Mutating a minibinder against the UPF0234 protein CL658_03465

The surface in question on the target, the bacterial UPF0234 protein CL658_03465, is a helical stretch and its neighboring loops, with a mix of charged, polar and hydrophobic side chains. The binder is a helical protein of 77 residues. All structures and binding effects here are computed, not measured.

Target sequence: MADKHSFDIISKINLQQLDDAINQALREISNRYDLKDSKTTLEFNNTDNILTLESENDYKLTAAKDIFNNHLIKRKISIKAFNFHDPEKATGSRIRQKATVQQGIPQEKSKEIVKFIKSLNTKTQAQITGDSLRVTGKKIDDLQTIIQELKNSSIDCAMSFENFK

Starting binder: DIKELMKLMKETMKEFKKEMKKVKTKEEAELLKEIVESMLEYFKKALSGDKEAKKEFKKQKKRQMRIAKKLMKRFNQ

Modelled complex:
């Protein structure tokens, strides 16, 4: 207890920063003459964590999504948190694309992360705690190694490292 | 320089022609046509001689070609 260090692995998007990214993306879209009349919408529903992008056609939808992704990157919001589904037809020949926005670490990804941490052969414990993980060890260097290896991994999951003790 | 802009536009149109050869449906053709029309508008503004319009044309040339390639790749899966 007294000789152990820990940190949490979480996946939480700052909703104010997400709202800022959405607003700035829509502003940029309104300023491009090829997109300003597209009636593009980009809305996030915090209740079901669904982001909905709608535009005039596939070209304008793709352009708008690129703009949105750039604004996420500028705010250091991981684009891995946004799982875009296939585009679908909307009313009036428009195109809509929905994304499931990851809040919390999915259970299958938590299991993948635990397995990855075990493969590093450090003297640490990784425990799934609801929608997050706690990693505990005696050596700070082991915890730092785990963080670095997770950042360099191919695991398709947005991760933040917090609550260092 | 107008000569530089004409060269860049000529190169861009050559690339769009390659993507147009991949078109299989009327819907795909209309999407590529819209991208070309957007490029022509950026090009037209750049021909006015405005320095910022020239910068925007060069930036959008790259972006819109990338989008065209993405769309054709998706359609041909």
């Amino acid at each position: 207890m007294a000789d152990k260090h820990s940190f949490d692995i979480i996946s939480k998007i700052n909703l104010q920063q997400l709202d800022d990214a959405i607003n700035q993306a829509l502003r940029e879209i309104s300023n491009r003459y090829d997109l300003k009349d597209s009636k593009t919408t980009l809305e996030f529903n915090n209740t079901d964590n669904i982001l909905t992008l709608e535009s005039e056609n596939d070209y304008k939808l793709t352009a708008a999504k690129d703009i949105f992704n750039n604004h996420l990157i500028k705010r250091k919001i991981s684009i891995k948190a946004f799982n875009f589904h296939d585009p679908e037809k909307a009313t009036g020949s428009r195109i809509r694309q929905k994304a499931t926005v990851q809040q919390g670490i999915p259970q299958e990804k938590s299991k993948e992360i635990v397995k990855f941490i075990k493969s590093l052969n450090t003297k640490t414990q990784a425990q799934i705690t609801g929608d997050s993980l706690r990693v505990t060890g005696k050596k700070i260097d082991d915890l730092q190694t785990i963080i670095q290896e997770l950042k360099n991994s191919s695991i398709d999951c947005a991760m933040s490292f917090e609550n260092f003790k | 320089d107008i000569k530089e802009l004409m060269k860049l536009m000529k190169e861009t149109m050559k690339e769009f022609k390659k993507e147009m050869k991949k078109v299989k449906t009327k819907e795909e053709a209309e999407l590529l046509k819209e991208i070309v029309e957007s490029m022509l508008e950026y090009f037209k503004k750049a021909l006015s001689g405005d320095k910022e319009a020239k910068k925007e044309f060069k930036k959008q040339k790259k972006r819109q070609m990338r989008i065209a390639k993405k769309l054709m790749k998706r359609f041909n899966q």

Each mutant is built on the best design so far, and every mutation is in the binder.

The first mutant has methionine in place of Tyr42 on helix 2 and phenylalanine in place of Arg63 on helix 3. The starting design has no reliable placement on the target, so none of its residues has assignable contacts. Predicted binding with these mutations worsens. The mutant's placement is also uncertain, leaving the result unexplained.

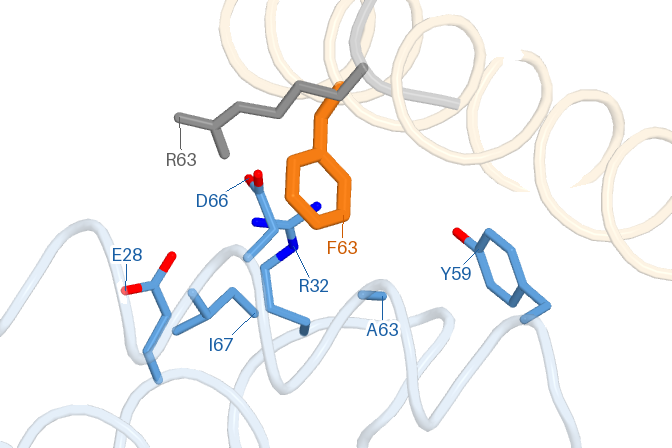
Phenylalanine in place of Arg63, with the old side chain gray, the new one orange, and target residues including Arg32, Ala63, Asp66 and Ile67 blue. The close-ups each come from a single predicted structure, whose polar contacts are dashed; only those that persist from model to model count as bonds in the text.

Arginine in place of Glu41 on helix 2 and asparagine in place of Leu71 on helix 3 are evaluated together, and the computed call is unfavorable. They reverse a charge and remove a hydrophobic side chain, but no trustworthy contacts show which matters.

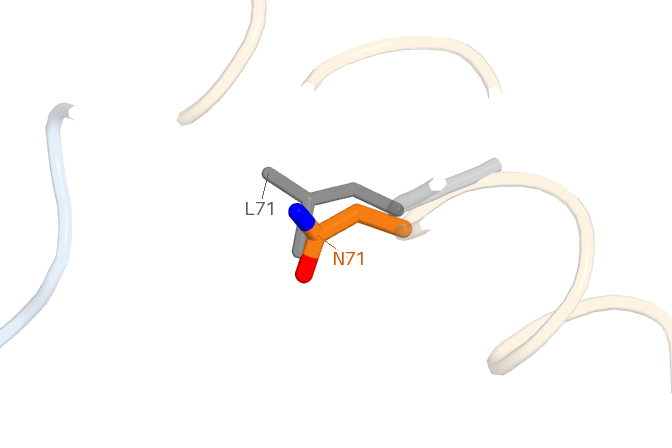
Asparagine in place of Leu71, with the old binder overlaid on the new pose and no target residue near enough to draw.

The next mutant combines methionine in place of Tyr42 with two helix 3 mutations, aspartate in place of Gln60 and phenylalanine in place of Arg63. In silico, its affinity declines relative to the start. Its position is too uncertain to suggest why.

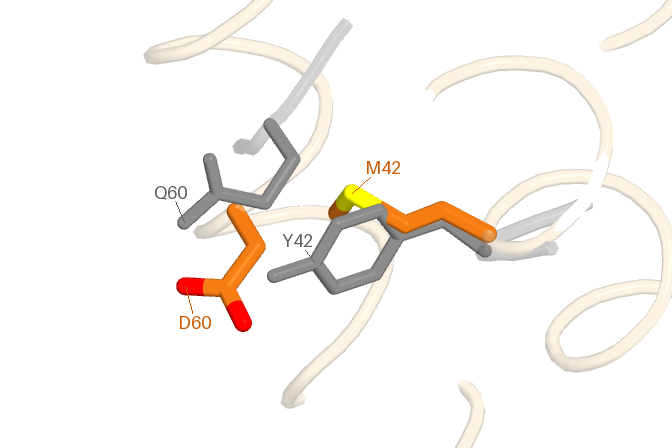
Methionine in place of Tyr42 and aspartate in place of Gln60, with the old binder overlaid and no target residue within drawing range.

Following two helix 2 mutations, asparagine in place of Glu34 and proline in place of Glu41, the binder is expected to bind more weakly. No dependable interface emerges, though proline, lacking a backbone amide hydrogen, may disturb the helix.

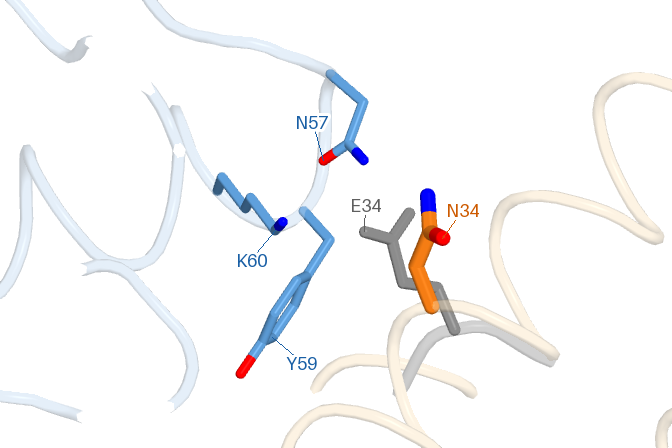
Asparagine in place of Glu34, beside target Asn57, Tyr59 and Lys60.

Methionine in place of Glu41 and tryptophan in place of Lys45, both on helix 2, are predicted to make a poorer binder. Two charged side chains become hydrophobic, with no reliable contacts to explain the loss.

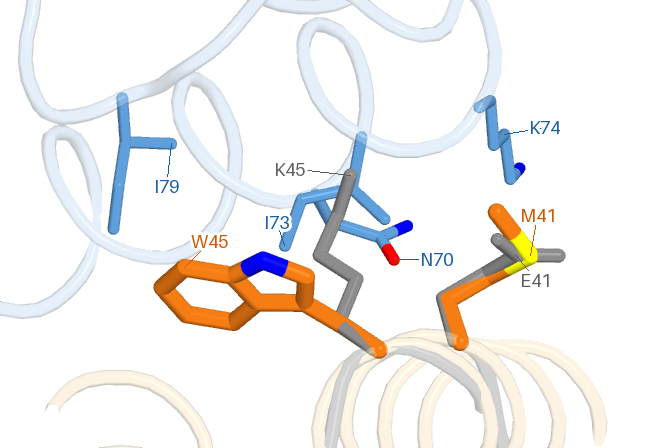
Methionine in place of Glu41 and tryptophan in place of Lys45 near target Asn70, Ile73, Lys74 and Ile79, with the old binder overlaid.

Next comes methionine in place of both Glu34 and Tyr42, with phenylalanine in place of Arg63. I'd call this a predicted loser for binding. Its placement is again too doubtful to interpret, and the start remains the best design so far.

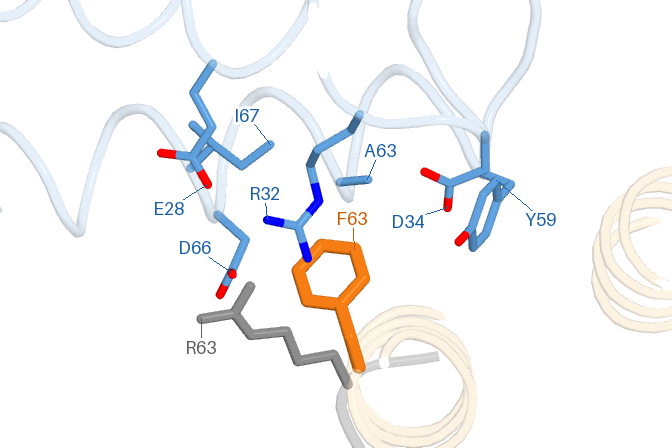
Phenylalanine in place of Arg63, among target Arg32, Asp34, Tyr59, Ala63, Asp66 and Ile67.

Another mutant has alanine in place of Val23 in a loop, lysine in place of Glu37 on helix 2, and phenylalanine in place of Arg63. Modelled binding improves greatly, and all three are carried forward. The binder now has a defined position, with Phe63 against target Arg32, Ala63, Asp66 and Ile67, while binder Ala23 and Lys37 make no lasting target contact. The ring plausibly suits this partly hydrophobic patch better than a positive charge beside target Arg32, though its effect is not isolated. Every earlier Phe63 mutant also lacks Tyr42, which may mask a benefit.

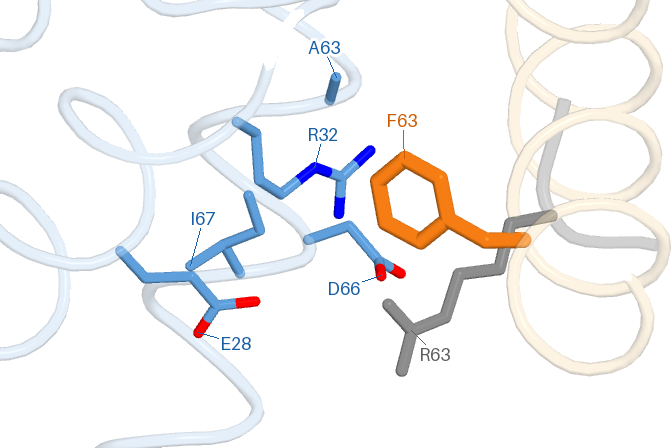
Phenylalanine in place of Arg63, with target Glu28, Arg32, Ala63, Asp66 and Ile67.

Aspartate in place of Ser38 on helix 2 and serine in place of Gln64 on helix 3 are evaluated next. Both old residues hydrogen-bond to target Tyr59, and Gln64 also to target Asp34. The computed call is favorable, and both mutations are kept. Asp38 retains the bond to target Tyr59, rests against it and Asp34, and forms a salt bridge with target Lys60. Ser64 has no steady contact, but binder Leu31 now meets target Tyr59, binder Tyr42 meets target Tyr33, and binder Gln60 hydrogen-bonds to target Asp34. The gain may come from the charge pair, from the smaller serine letting its neighbors settle, or from both.

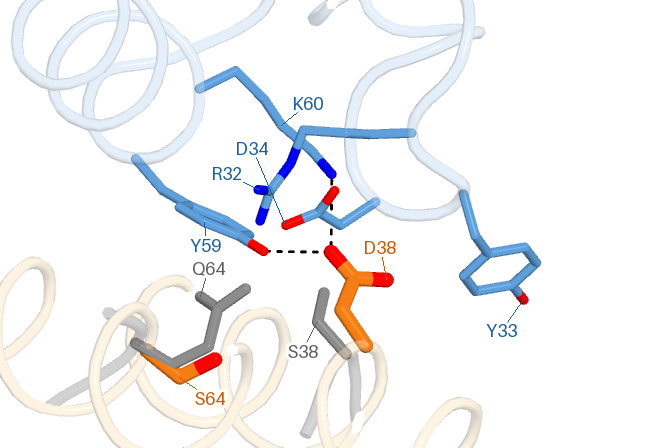
Aspartate in place of Ser38 and serine in place of Gln64, with target Arg32, Tyr33, Asp34, Tyr59 and Lys60.

On helix 3, valine goes in place of Ile67 and leucine in place of both Lys70 and Arg74. The isoleucine lies against target Tyr59, Thr62, Ala63 and Asp66. The lysine touches target Thr62 and pairs with Asp66, while the arginine touches target Pro87 and pairs with Asp58. In silico, affinity declines sharply against the best design so far. The binder can no longer be placed reliably, perhaps because it loses salt bridges and hydrophobic bulk together.

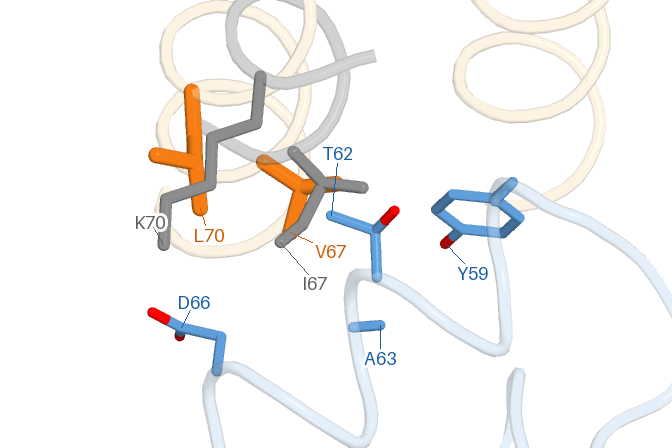
Valine in place of Ile67 and leucine in place of Lys70, with target Tyr59, Thr62, Ala63 and Asp66.

The next mutant has phenylalanine in place of Leu31, threonine in place of Ile67 and glutamine in place of Lys70. Leu31, on helix 2, touches target Asn57 and Tyr59, and the other two contact target Thr62 and Asp66, among others. Following these mutations, the binder is expected to bind far more weakly. No clear interface survives. Polar threonine in a packed position, the lost charge or the bulkier ring could each contribute.

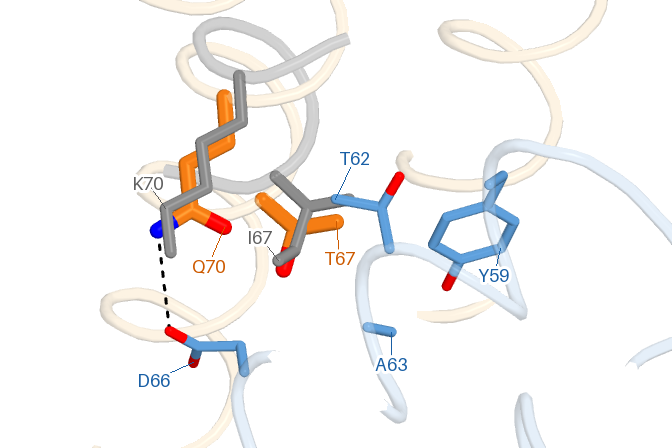
Threonine in place of Ile67 and glutamine in place of Lys70, with target Tyr59, Thr62, Ala63 and Asp66.

Valine in place of Phe63 and arginine in place of Phe75 change two helix 3 rings, one in the patch around target Ala63 and the other against target Asp58. The pair is predicted to make a much poorer binder. Its placement is uncertain. Valine may be too short to fill the patch, but the arginine's share cannot be separated.

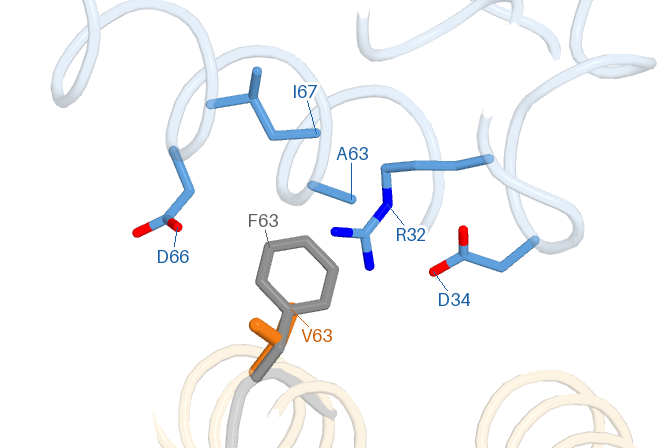
Valine in place of Phe63, overlaid on the earlier pose, with target Arg32, Asp34, Ala63, Asp66 and Ile67.

Phenylalanine in place of Ile67 and glutamate in place of Arg74 alter the packing around target Thr62 and the partner of target Asp58. I'd call this a heavy loser for predicted binding. The binder moves to another site, with Phe67 against target Ile140, Leu143, Gln144, Ile147 and Phe164, and Glu74 against target Gln144. At the original site, the ring may be too large, and glutamate would likely repel target Asp58.

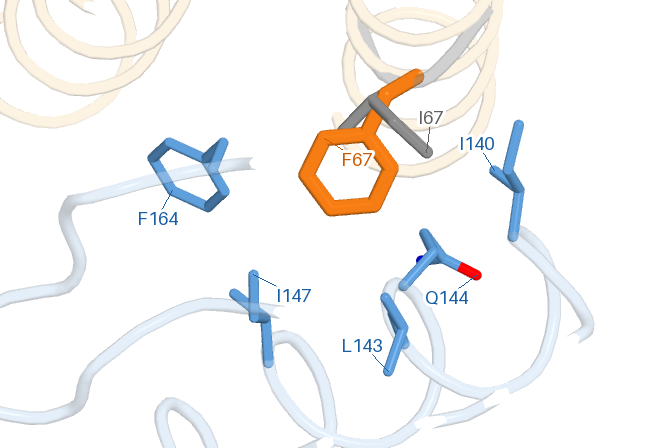
Phenylalanine in place of Ile67 near target Ile140, Leu143, Gln144, Ile147 and Phe164, with the old binder overlaid.

Next are methionine in place of Glu34, valine in place of Ile35 and leucine in place of Lys70, the partner of target Asp66. Glu34 and Ile35, on helix 2, both touch target Tyr59. Glu34 also hydrogen-bonds to target Asn57, pairs with Lys60 and sits near the like-charged Glu56. Predicted binding roughly holds, and the mutations are not kept. Met34 and Val35 still touch target Tyr59, and Leu70 touches target Thr62. Binder Leu31 gains packing with target Asp58, and binder Arg66 takes over from Phe63 against target Asp66. Reduced repulsion and new packing may offset the lost salt bridges.

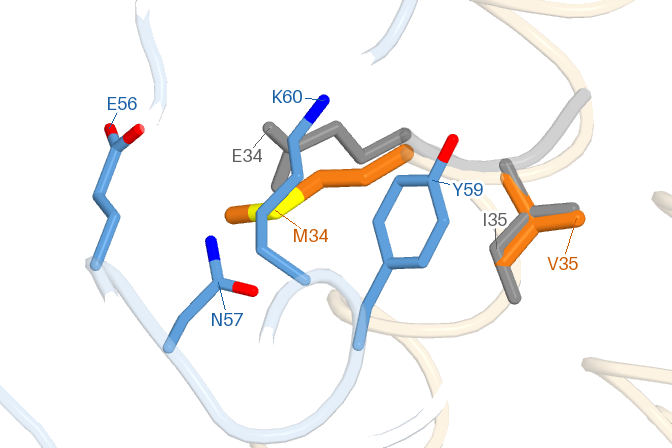
Methionine in place of Glu34 and valine in place of Ile35, with target Glu56, Asn57, Tyr59 and Lys60.

Valine in place of Ile35 and leucine in place of Lys70 are evaluated again, now with asparagine in place of Asp38, which pairs with target Lys60. The computed call is unfavorable. Val35 and Leu70 sit as in the previous mutant, and Asn38 keeps the hydrogen bond to target Tyr59 but loses the salt bridge. Binder Leu31 parts from target Tyr59, and binder Tyr42 from target Asp34. The missing charge at 38 is a likely cause, though the two mutants also differ at binder position 34.

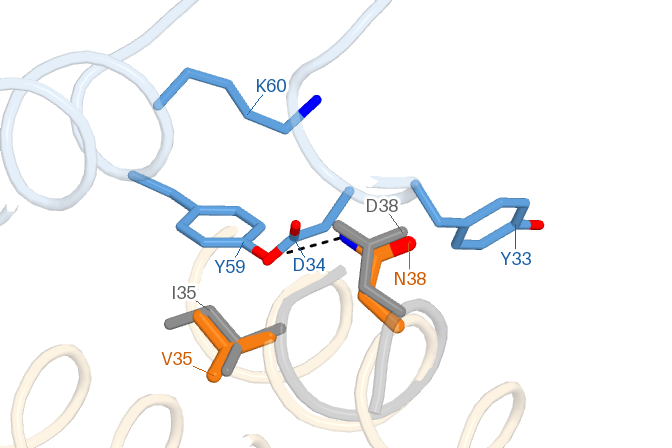
Asparagine in place of Asp38 and valine in place of Ile35, with target Tyr33, Asp34, Tyr59 and Lys60.

On helix 3, tyrosine goes in place of both Gln60, which hydrogen-bonds to target Arg32 and Asp34, and Arg66, which pairs with target Asp66. In silico, affinity falls steeply. The mutant has no dependable position, possibly because bulky, neutral rings cannot reproduce those polar contacts.

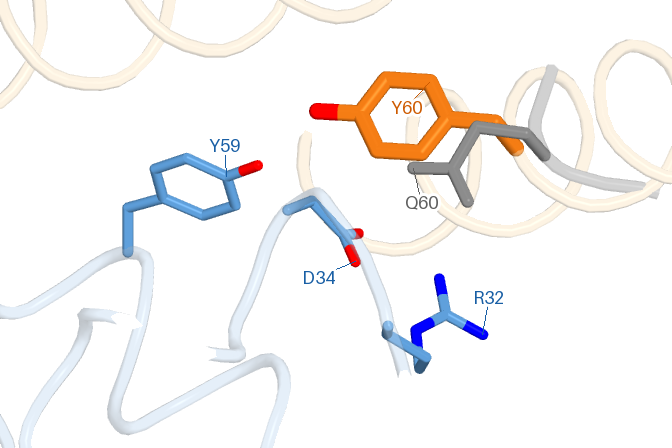
Tyrosine in place of Gln60, overlaid on the earlier pose, with target Arg32, Asp34 and Tyr59.

Serine in place of Asp38 and lysine in place of Arg74 change the partners of target Lys60 and Asp58. Following these mutations, the binder is expected to bind more weakly. Ser38 hydrogen-bonds to target Asp34 but leaves Tyr59 and Lys60, while Lys74 keeps its salt bridge but leaves target Pro87. Binder Lys45 gains target Tyr33, and binder Tyr42 loses target Asp34. This again suggests that the charge at 38 matters, without isolating it.

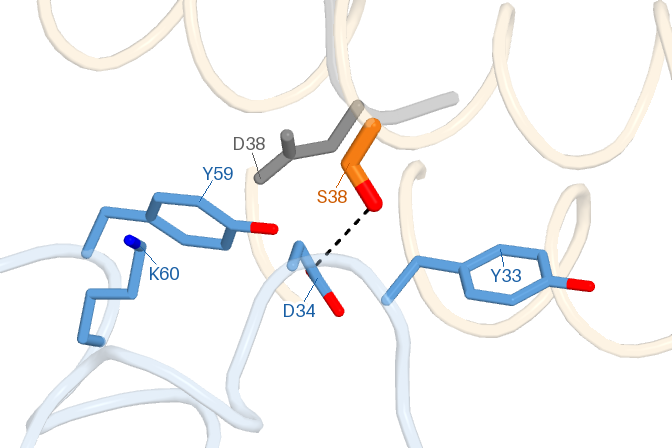
Serine in place of Asp38, with target Tyr33, Asp34, Tyr59 and Lys60.

The best design overall carries Ala23, Lys37, Asp38, Phe63 and Ser64. It is predicted to bind far better than the start, through a confidently modelled interface.

Final binder: DIKELMKLMKETMKEFKKEMKKAKTKEEAELLKEIVKDMLEYFKKALSGDKEAKKEFKKQKKFSMRIAKKLMKRFNQ

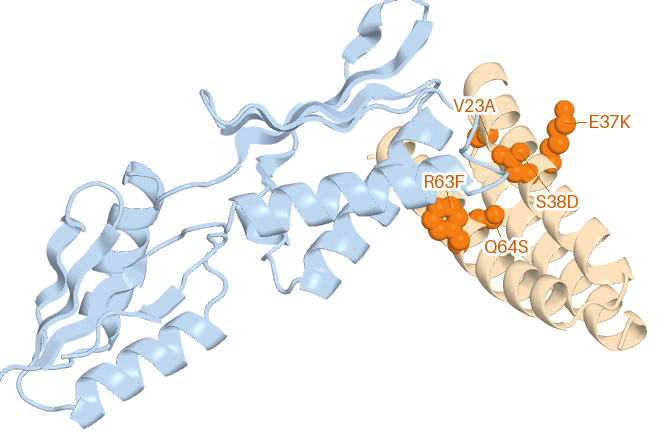
The final complex, with the target pale blue, the binder pale orange and side chains that differ from the start as orange spheres.

The predictions favor a binder that uses helices 2 and 3 to cover the region around target Tyr59 and Ala63 with hydrophobic side chains: an aromatic ring at 63, isoleucine at 67, and aliphatic residues at 31, 35 and 71. Around this center, they favor an acid at 38 for target Lys60, arginine at 66 for target Asp66, and arginine at 74 and phenylalanine at 75 by target Asp58. Binder Tyr42 and Gln60 supply hydrogen bonds to the target loop from Arg32 to Asp34. The charges at binder positions 34 and 70 appear more dispensable.

Since every mutant combines mutations, what to avoid is an inference. The predictions disfavor shrinking Phe63, making binder position 67 smaller, larger or polar, neutralizing Asp38, reversing the charge at 74, replacing Tyr42 with methionine, and putting tyrosines at 60 and 66.